An aspartate on a helix of the tryptophan synthase alpha chain offered both its side chain and its backbone for hydrogen bonding. It belonged to the site where we followed a series of nanobody variants.

The target was: MNKNVSDVFKEKEKVNIGYIVAGYPGIDFTKEFLLNLDKTSIDILEIGIPYSDPLADGKLISNASFIASEAGITTDTVFELLTSVKDNITKPLVFLVYYNLVFAYGVDNFIENCVKSGIKGIIIPDLPYEEAHEISEKLKKNNIAFIPLVSVTSEKRISKIASLGDGFVYAIGSLGVTGTKQVNLERLKNFISEIKNASKLPVSLGFGIRTNEDVKNMRQYADGVIIGTSIVDLTSSGNVEFTVNEINKLFEV

The starting nanobody was: QLQLVESGGGLVQAGGSLRLSCTASGRTFPEGWFRQGPGKEREFVARIGWLSGSTYYADSVKGRFTISRDNAKNTLYLQMNSLKSEDTAVYYCAAVYPGSDDIKTLDVSWGKGTRVTVSS

Folding the sequences together gives this model.
């Protein structure tokens, strides 16, 4: 049985968080990657559930979700896969999923299948705070972390958003490309300080990490580092051994 | 700060070839090419994975265009062969901001473009 999300932050000072899209570049790749998750330096794995998104056109990274959806990967396919490997998984698995998908699937059924498949946390980027109470309570009853997502535009709402949450605070956002490195780091420090003043939860950063130097820089300010686009890019190779090795290079201390 | 500078456009006869370049300054790395024909929406042309090297092409250019990258020069290339009049467009280099991993919203930075005109 895999660990709870919060337990990882109690066991490690700096937590490594990775992201894959289920069924990208293929279901066999995802299965093999999950069976080799212990060979990676990833401490918590986020899994995106693919869906047809009419806004996916023109976005460089969202293509993975579209490709998996076109190959016939459904939410049921993802649950079946996760159930088939759950006895081999010791690390927490967390869904990153849009609320429209959860609602269309059926909230109670979705949560039940999360329990059966060993999911320990859920991130719902499009769920407004005002609508989160019911699902947050259902997740809490099932020992599944509802992981709050905050951005630089959340401002006064950071405390409200974090108060419903569990596990850690997922900090996202663009700090812009027009400032100097020092100016961008100062804005980052201020943003993290605001979150830590508003919440007792550990804070993890997910800012466009492309190199090991980026990881080392982010570790200075946060309890965890989240790598999304770079890992999805690595999975495009269709080669699990390559992906594992390159992930370990990205997170190298 | 972030600047993407495209070059290599020009006038070429149908069946000819051109090689576009995009050099990025700052921390950003260019990842793809888009184009906008006269009176048309901007459309995807090609992308290369910046760690994996995996390539993806629009159907309209497969087999004719080749995307490549020189990491030492922080430069993205597009080799365009067997050009057709339909390829006439302004070609834009695109990059993802290095400090952003916002899965919900991914912003793309654009260069100012380089014009390609294919005469019949």
């Amino acid at each position: 049985m895999n660990k709870n999300v919060s337990d990882v932050f109690k066991e490690k000072e700096k937590v490594n968080i990775g992201y894959i899209v289920a069924g990208y570049p293929g279901i066999d790749f995802t299965k093999e990657f999950l069976l080799n998750l212990d060979k990676t330096s990833i401490d918590i794995l986020e899994i995106g559930i693919p869906y047809s998104d009419p806004l996916a056109d023109g976005k460089l990274i969202s293509n993975a979700s579209f490709i998996a959806s076109e190959a016939g990967i459904t939410t049921d396919t993802v649950f079946e896969l996760l159930t088939s490997v759950k006895d081999n998984i010791t690390k927490p698995l967390v869904f990153l999923v849009y609320y429209n998908l959860v609602f269309a699937y059926g909230v109670d059924n979705f949560i039940e299948n999360c329990v059966k498949s060993g999911i320990k946390g859920i991130i719902i980027p499009d769920l407004p705070y005002e609508e989160a109470h019911e699902i947050s309570e259902k997740l809490k009853k099932n020992n599944i972390a509802f992981i709050p997502l905050v951005s630089v535009t959340s401002e006064k709402r950071i405390s409200k958003i974090a108060s419903l949450g569990d596990g850690f605070v997922y900090a996202i956002g663009s700090l812009g490309v027009t400032g100097t490195k020092q100016v961008n780091l100062e804005r980052l420090k201020n943003f993290i300080s605001e979150i830590k003043n508003a919440s007792k939860l550990p804070v993890s950063l997910g800012f466009g990490i492309r190199t090991n130097e980026d990881v080392k820089n982010m570790r200075q300010y946060a309890d965890g580092v989240i790598i999304g686009t770079s890992i999805v890019d690595l999975t495009s190779s269709g080669n699990v051994e390559f992906t594992v090795n390159e992930i370990n290079k990205l997170f190298e201390v | 700060q972030l600047q993407l500078v495209e070059s290599g456009g020009g006038l070429v006869q149908a069946g000819g070839s051109l090689r576009l370049s995009c050099t990025a300054s700052g921390r950003t790395f260019p990842e793809g090419w888009f184009r906008q024909g006269p009176g048309k929406e901007r459309e995807f042309v090609a992308r290369i994975g910046w760690l994996s090297g995996s390539t993806y092409y629009a159907d309209s250019v497969k087999g004719r265009f080749t995307i490549s990258r020189d990491n030492a020069k922080n430069t993205l290339y597009l080799q365009m062969n067997s050009l057709k009049s339909e390829d006439t467009a302004v070609y834009y280099c695109a990059a993802v901001y290095p400090g952003s991993d916002d899965i919900k919203t991914l912003d793309v930075s654009w260069g100012k473009g380089t014009r390609v005109t294919v005469s019949s």

All structures and outcomes were computed, and none was confirmed by experiment. Numbering ran sequentially along each chain, without an antibody scheme.

At the outset, binder residues 50 to 54 lay beside that aspartate, target D233, while the long CDR3 loop reached toward target Y19 and L96.

## Candidate 1

With W50S/S100D/D101S, the target was predicted to be bound worse than by the starting design, our first incumbent. No reliable pose emerged. Binder W50 had rested against target R210 and S230, and binder D101 had hydrogen-bonded to target G228 and T229, so serines may have been too small.

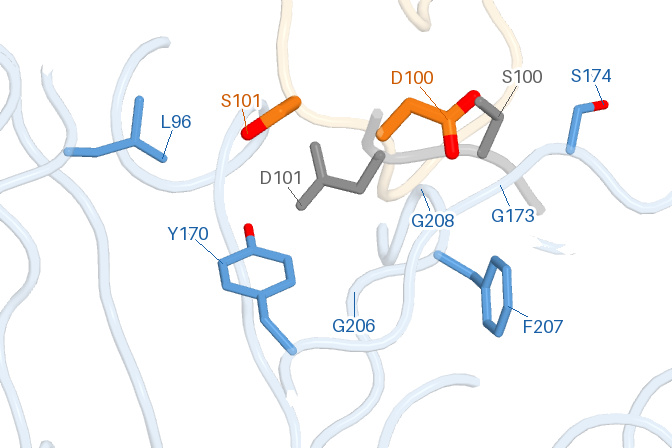
D101S and S100D are overlaid on the earlier pose near target G173, G206 and G208, with old side chains gray, new ones orange and target residues blue. Throughout, dashed lines are the polar contacts of just the one model drawn; the text counts only contacts that most of the models share.

## Candidate 2

The predicted affinity of S54T/S100D came out ahead, making it the incumbent. Binder position 54 still touched target S236. As the pose shifted, position 100 moved its backbone hydrogen bond from target G208 to G173 and met S174, while binder V96 gained a backbone bond to target R210. Neither substitution could take sole credit.

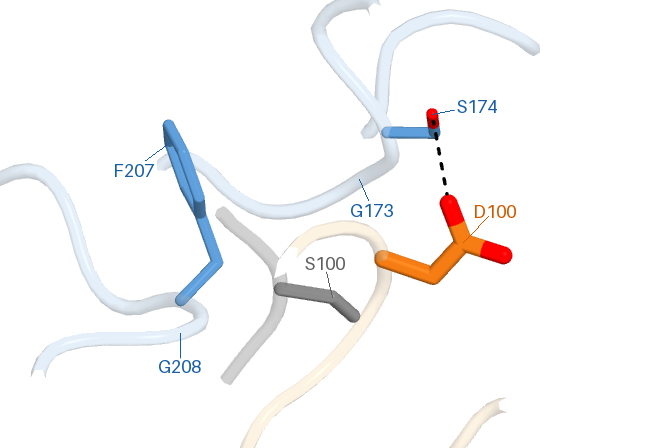
S100D is shown with target G173, S174, F207 and G208.

## Candidate 3

The model said L51I greatly weakened the interface. Binder L51 had nestled against target S230, L234 and L250, its backbone bonded to D233. Isoleucine gave no dependable pose. It is similarly hydrophobic but branches nearer the backbone, so shape probably mattered.

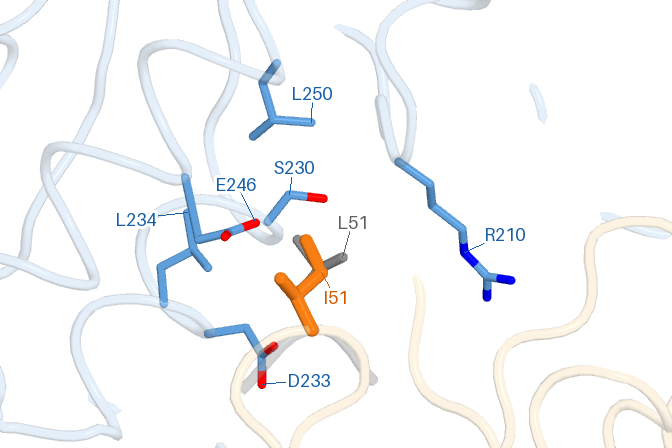
L51I is shown with target S230, D233, L234 and L250.

## Candidate 4

Introducing L51D sharply lowered predicted affinity, and the binder could not be placed reliably. A short, charged side chain was presumably a poor partner for target L234 and L250.

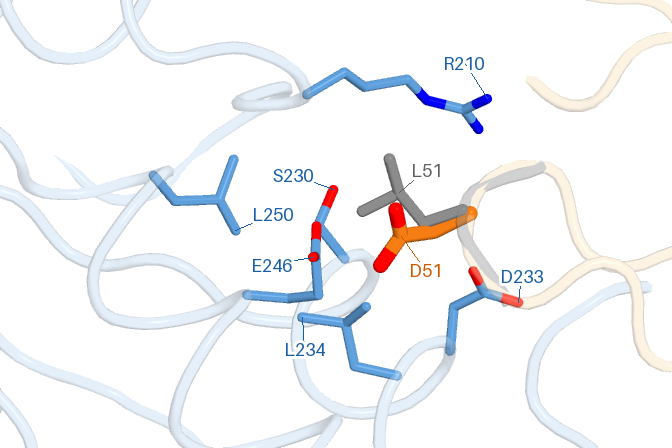
L51D is overlaid on the earlier pose beside target D233, L234 and L250.

## Candidate 5

The computed binding call for R27K/L51G was a large loss, with the pose uncertain. Lysine could in principle have kept binder R27's salt bridge to target D214, whereas glycine removed the leucine side chain entirely. That made L51G the likelier cause, though it was not isolated.

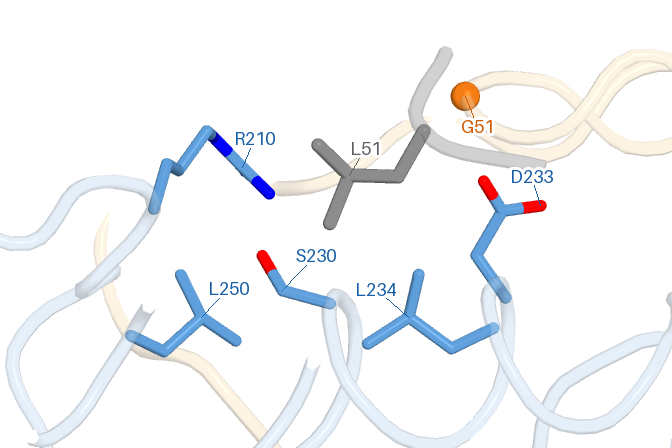
L51G is shown with target S230, L234 and L250.

## Candidate 6

T54S/V96P was predicted to leave complex formation about the same, so the incumbent stayed. Binder S54 added a hydrogen bond to the backbone of target S236. Binder P96 traded the backbone bond to target R210 for contact with L60, and binder P98 left target G208. Gains and losses may have cancelled.

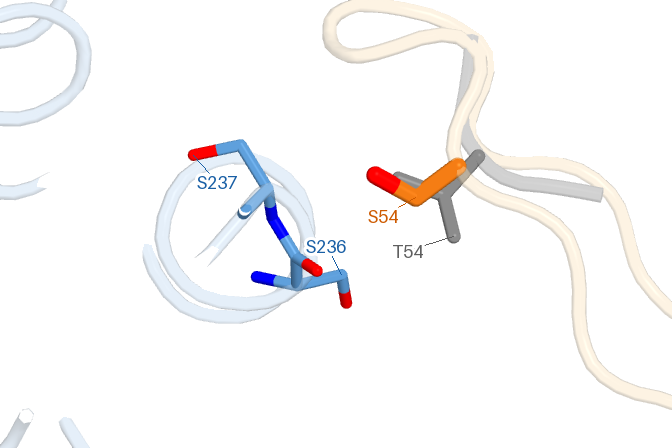
T54S is shown with target S236 and S237.

## Candidate 7

Following S52I, the target was expected to be bound far worse than by the incumbent. Binder S52 had hydrogen-bonded to both the side chain and backbone of target D233. Isoleucine has more bulk and no hydroxyl, which could explain why no trustworthy pose appeared.

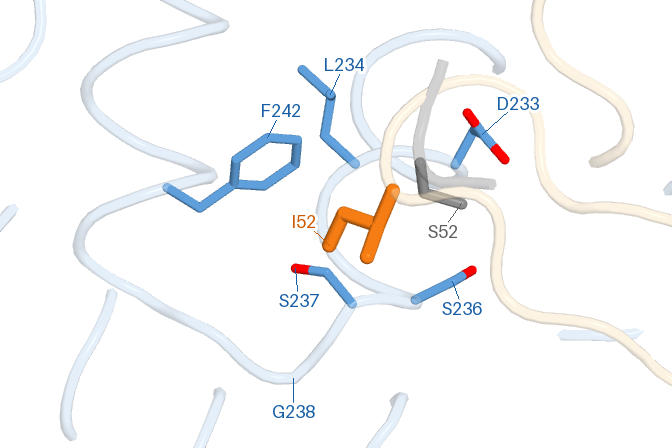
S52I is overlaid on the earlier pose near target D233, S236 and S237.

## Candidate 8

The modelled affinity of E31Q/Y56L/P98W fell behind the incumbent's. Binder position 31 lost its salt bridge to target R210, and position 56 its hydrogen bonds to target Y24 and S236. In a shifted pose, binder W98 met target T229 instead of G208 and R210. Any of these changes could have contributed.

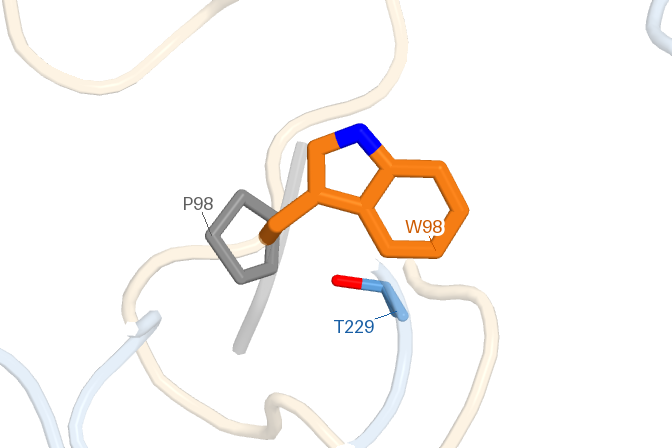
P98W is shown beside target T229, with the old binder overlaid on the new pose.

## Candidate 9

According to the model, E31M/L51R/K104F severely weakened the interface, leaving no credible pose to inspect. Binder L51 had again been replaced, now by a long, charged residue beside the target's leucines. That was a plausible cause, although the other substitutions could not be excluded.

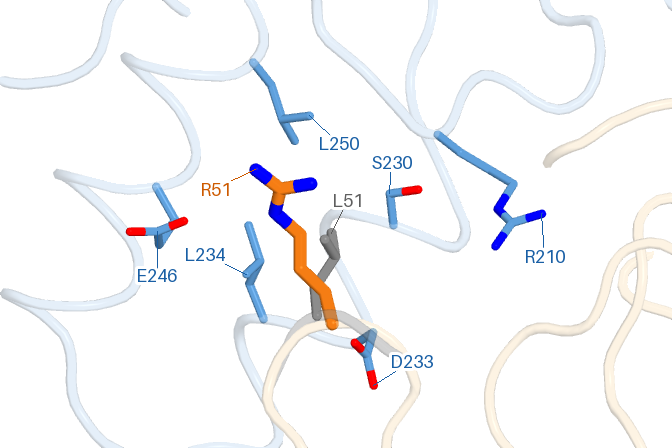
L51R is shown with target R210, L234 and L250.

## Candidate 10

Introducing Y56N kept predicted affinity about level, and it was not carried forward. The hydrogen bonds to target Y24 and S236 disappeared, as did binder E31's salt bridge. New contacts perhaps compensated, including a salt bridge from binder R47 to target D233.

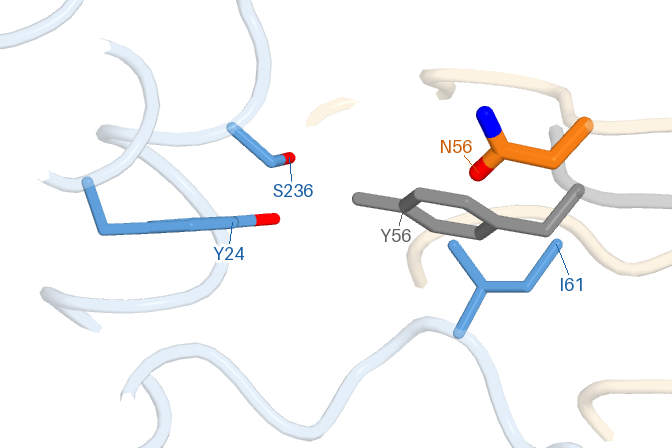
Y56N is shown with target Y24, I61 and S236.

## Candidate 11

The predicted binding call for G99S/D102L/I103A was essentially no change, and the incumbent held. Binder position 103 gave up target Y19, L96 and Y170, but the pose shifted and binder L102 picked up L96 and Y170. One hydrophobic side chain apparently stood in for its neighbour, while position 99 remained peripheral.

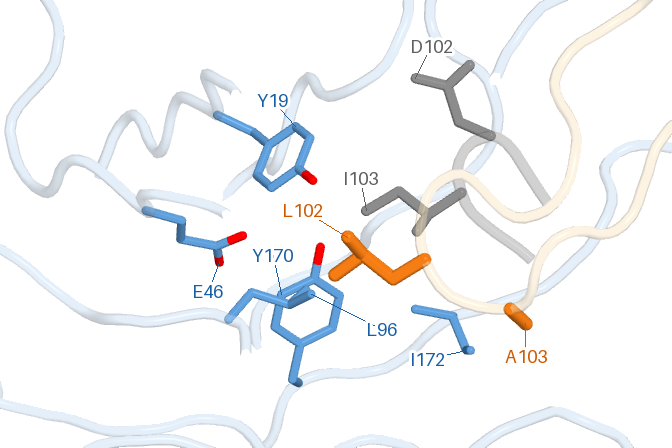
D102L and I103A are shown near target Y19, L96 and Y170, with the old binder overlaid on the new pose.

## Candidate 12

V96P/D100Y/K104I was predicted to favor complex formation and became the incumbent. Binder K104 had only grazed target Y98, whereas isoleucine, in a shifted pose, settled among target L96, P125, L149, Y170 and I172. Binder Y100 reached target V152, I172, L175 and L188, while binder P96 lost the backbone bond to target R210. Better burial of hydrophobic surface probably helped, but the substitutions shared the credit.

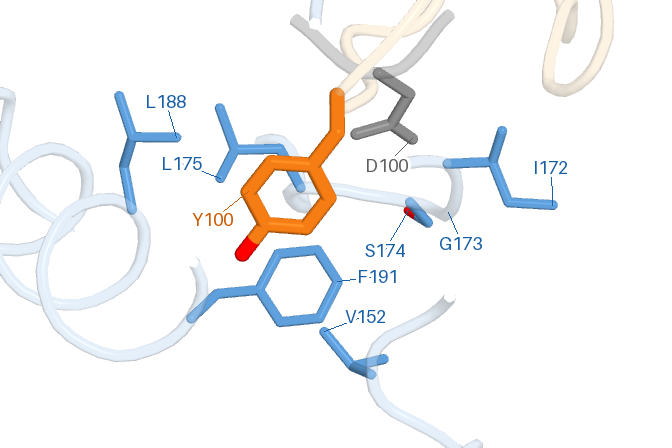
D100Y is shown near target V152, I172, L175 and L188, with the old binder overlaid on the new pose.

## Candidate 13

Following E31M, the target was predicted to be bound far better, and this variant took over as incumbent. The binder surrendered a salt bridge to target R210 for a methionine that merely brushed G58 and L60. Elsewhere, binder F34 gained contact with target A56, and binder R47 hydrogen-bonded to target N63. The methionine's own contacts did not explain so large a gain.

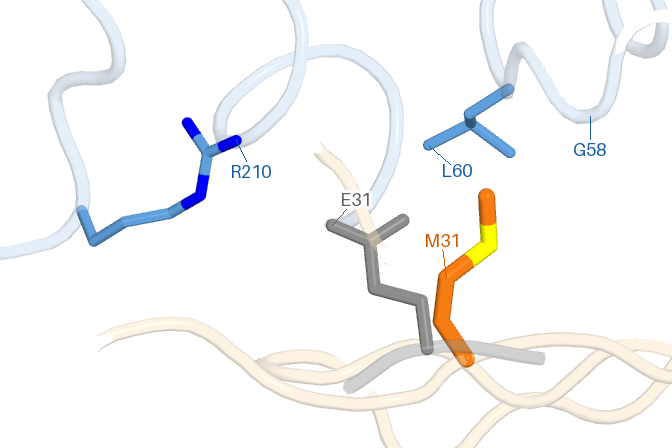
E31M is shown with target G58, L60 and R210.

## Candidate 14

The computed affinity of G49R came out far behind, without a reliable pose. Binder G49 had sat just within reach of target D233. Despite its complementary charge, arginine may have found no room there.

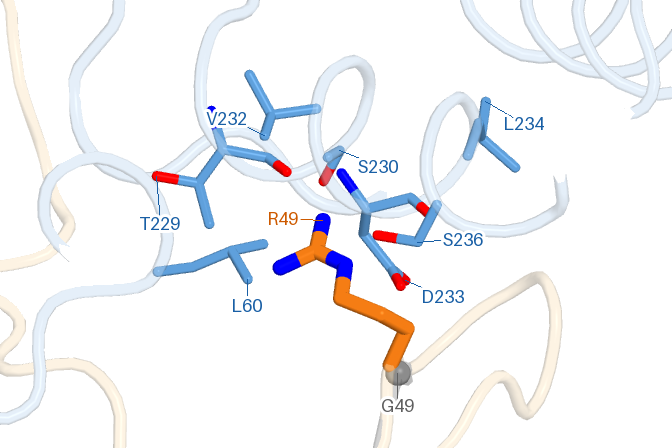
G49R is overlaid on the earlier pose near target T229, S230 and D233.

## Candidate 15

The model said W50H/I103M greatly weakened the interface. Binder H50 still touched target R210 but lost the backbone bond to D233. Binder M103 exchanged target I61 for L96 and Y170, the pose shifted, and binder R47 lost its hydrogen bond to target Y24. The effects of the two substitutions could not be separated.

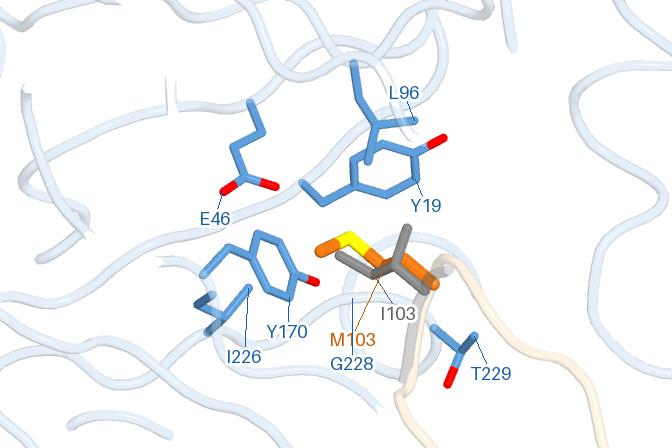
I103M is shown with target Y19, L96, Y170 and G228.

## What the target wanted

Candidate 13 was the best overall, with predicted binding far better than the start's. It carried E31M/S54T/V96P/S100Y/K104I, and its sequence was: QLQLVESGGGLVQAGGSLRLSCTASGRTFPMGWFRQGPGKEREFVARIGWLSGTTYYADSVKGRFTISRDNAKNTLYLQMNSLKSEDTAVYYCAAPYPGYDDIITLDVSWGKGTRVTVSS

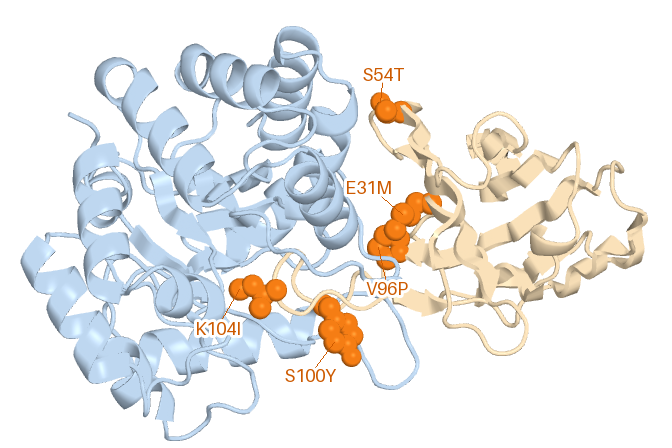
The final complex is shown with the target pale blue, the binder pale orange and side chains differing from the start as orange spheres.

At the helix bearing target D233, the predictions favored binder L51 against target L234 and a small, hydrogen-bonding S52 against the aspartate, preceded by glycine at 49 and, less certainly, tryptophan at 50. At binder position 31, they preferred methionine to glutamate.

In CDR3, they favored hydrophobic side chains around a polar core. Binder I104 lay against target L96, P125, L149 and Y170, and binder I103 against target Y19 and I61. In the final model, aromatic Y100 touched target S174, with its backbone now bonded to G208. Between them, binder D101 hydrogen-bonded to target G173, and binder D102 formed a salt bridge with target R210.

The changes to avoid, by these predictions, clustered around the target's aspartate: adding bulk at binder position 49 or 52, or replacing L51, even with something as similar as isoleucine.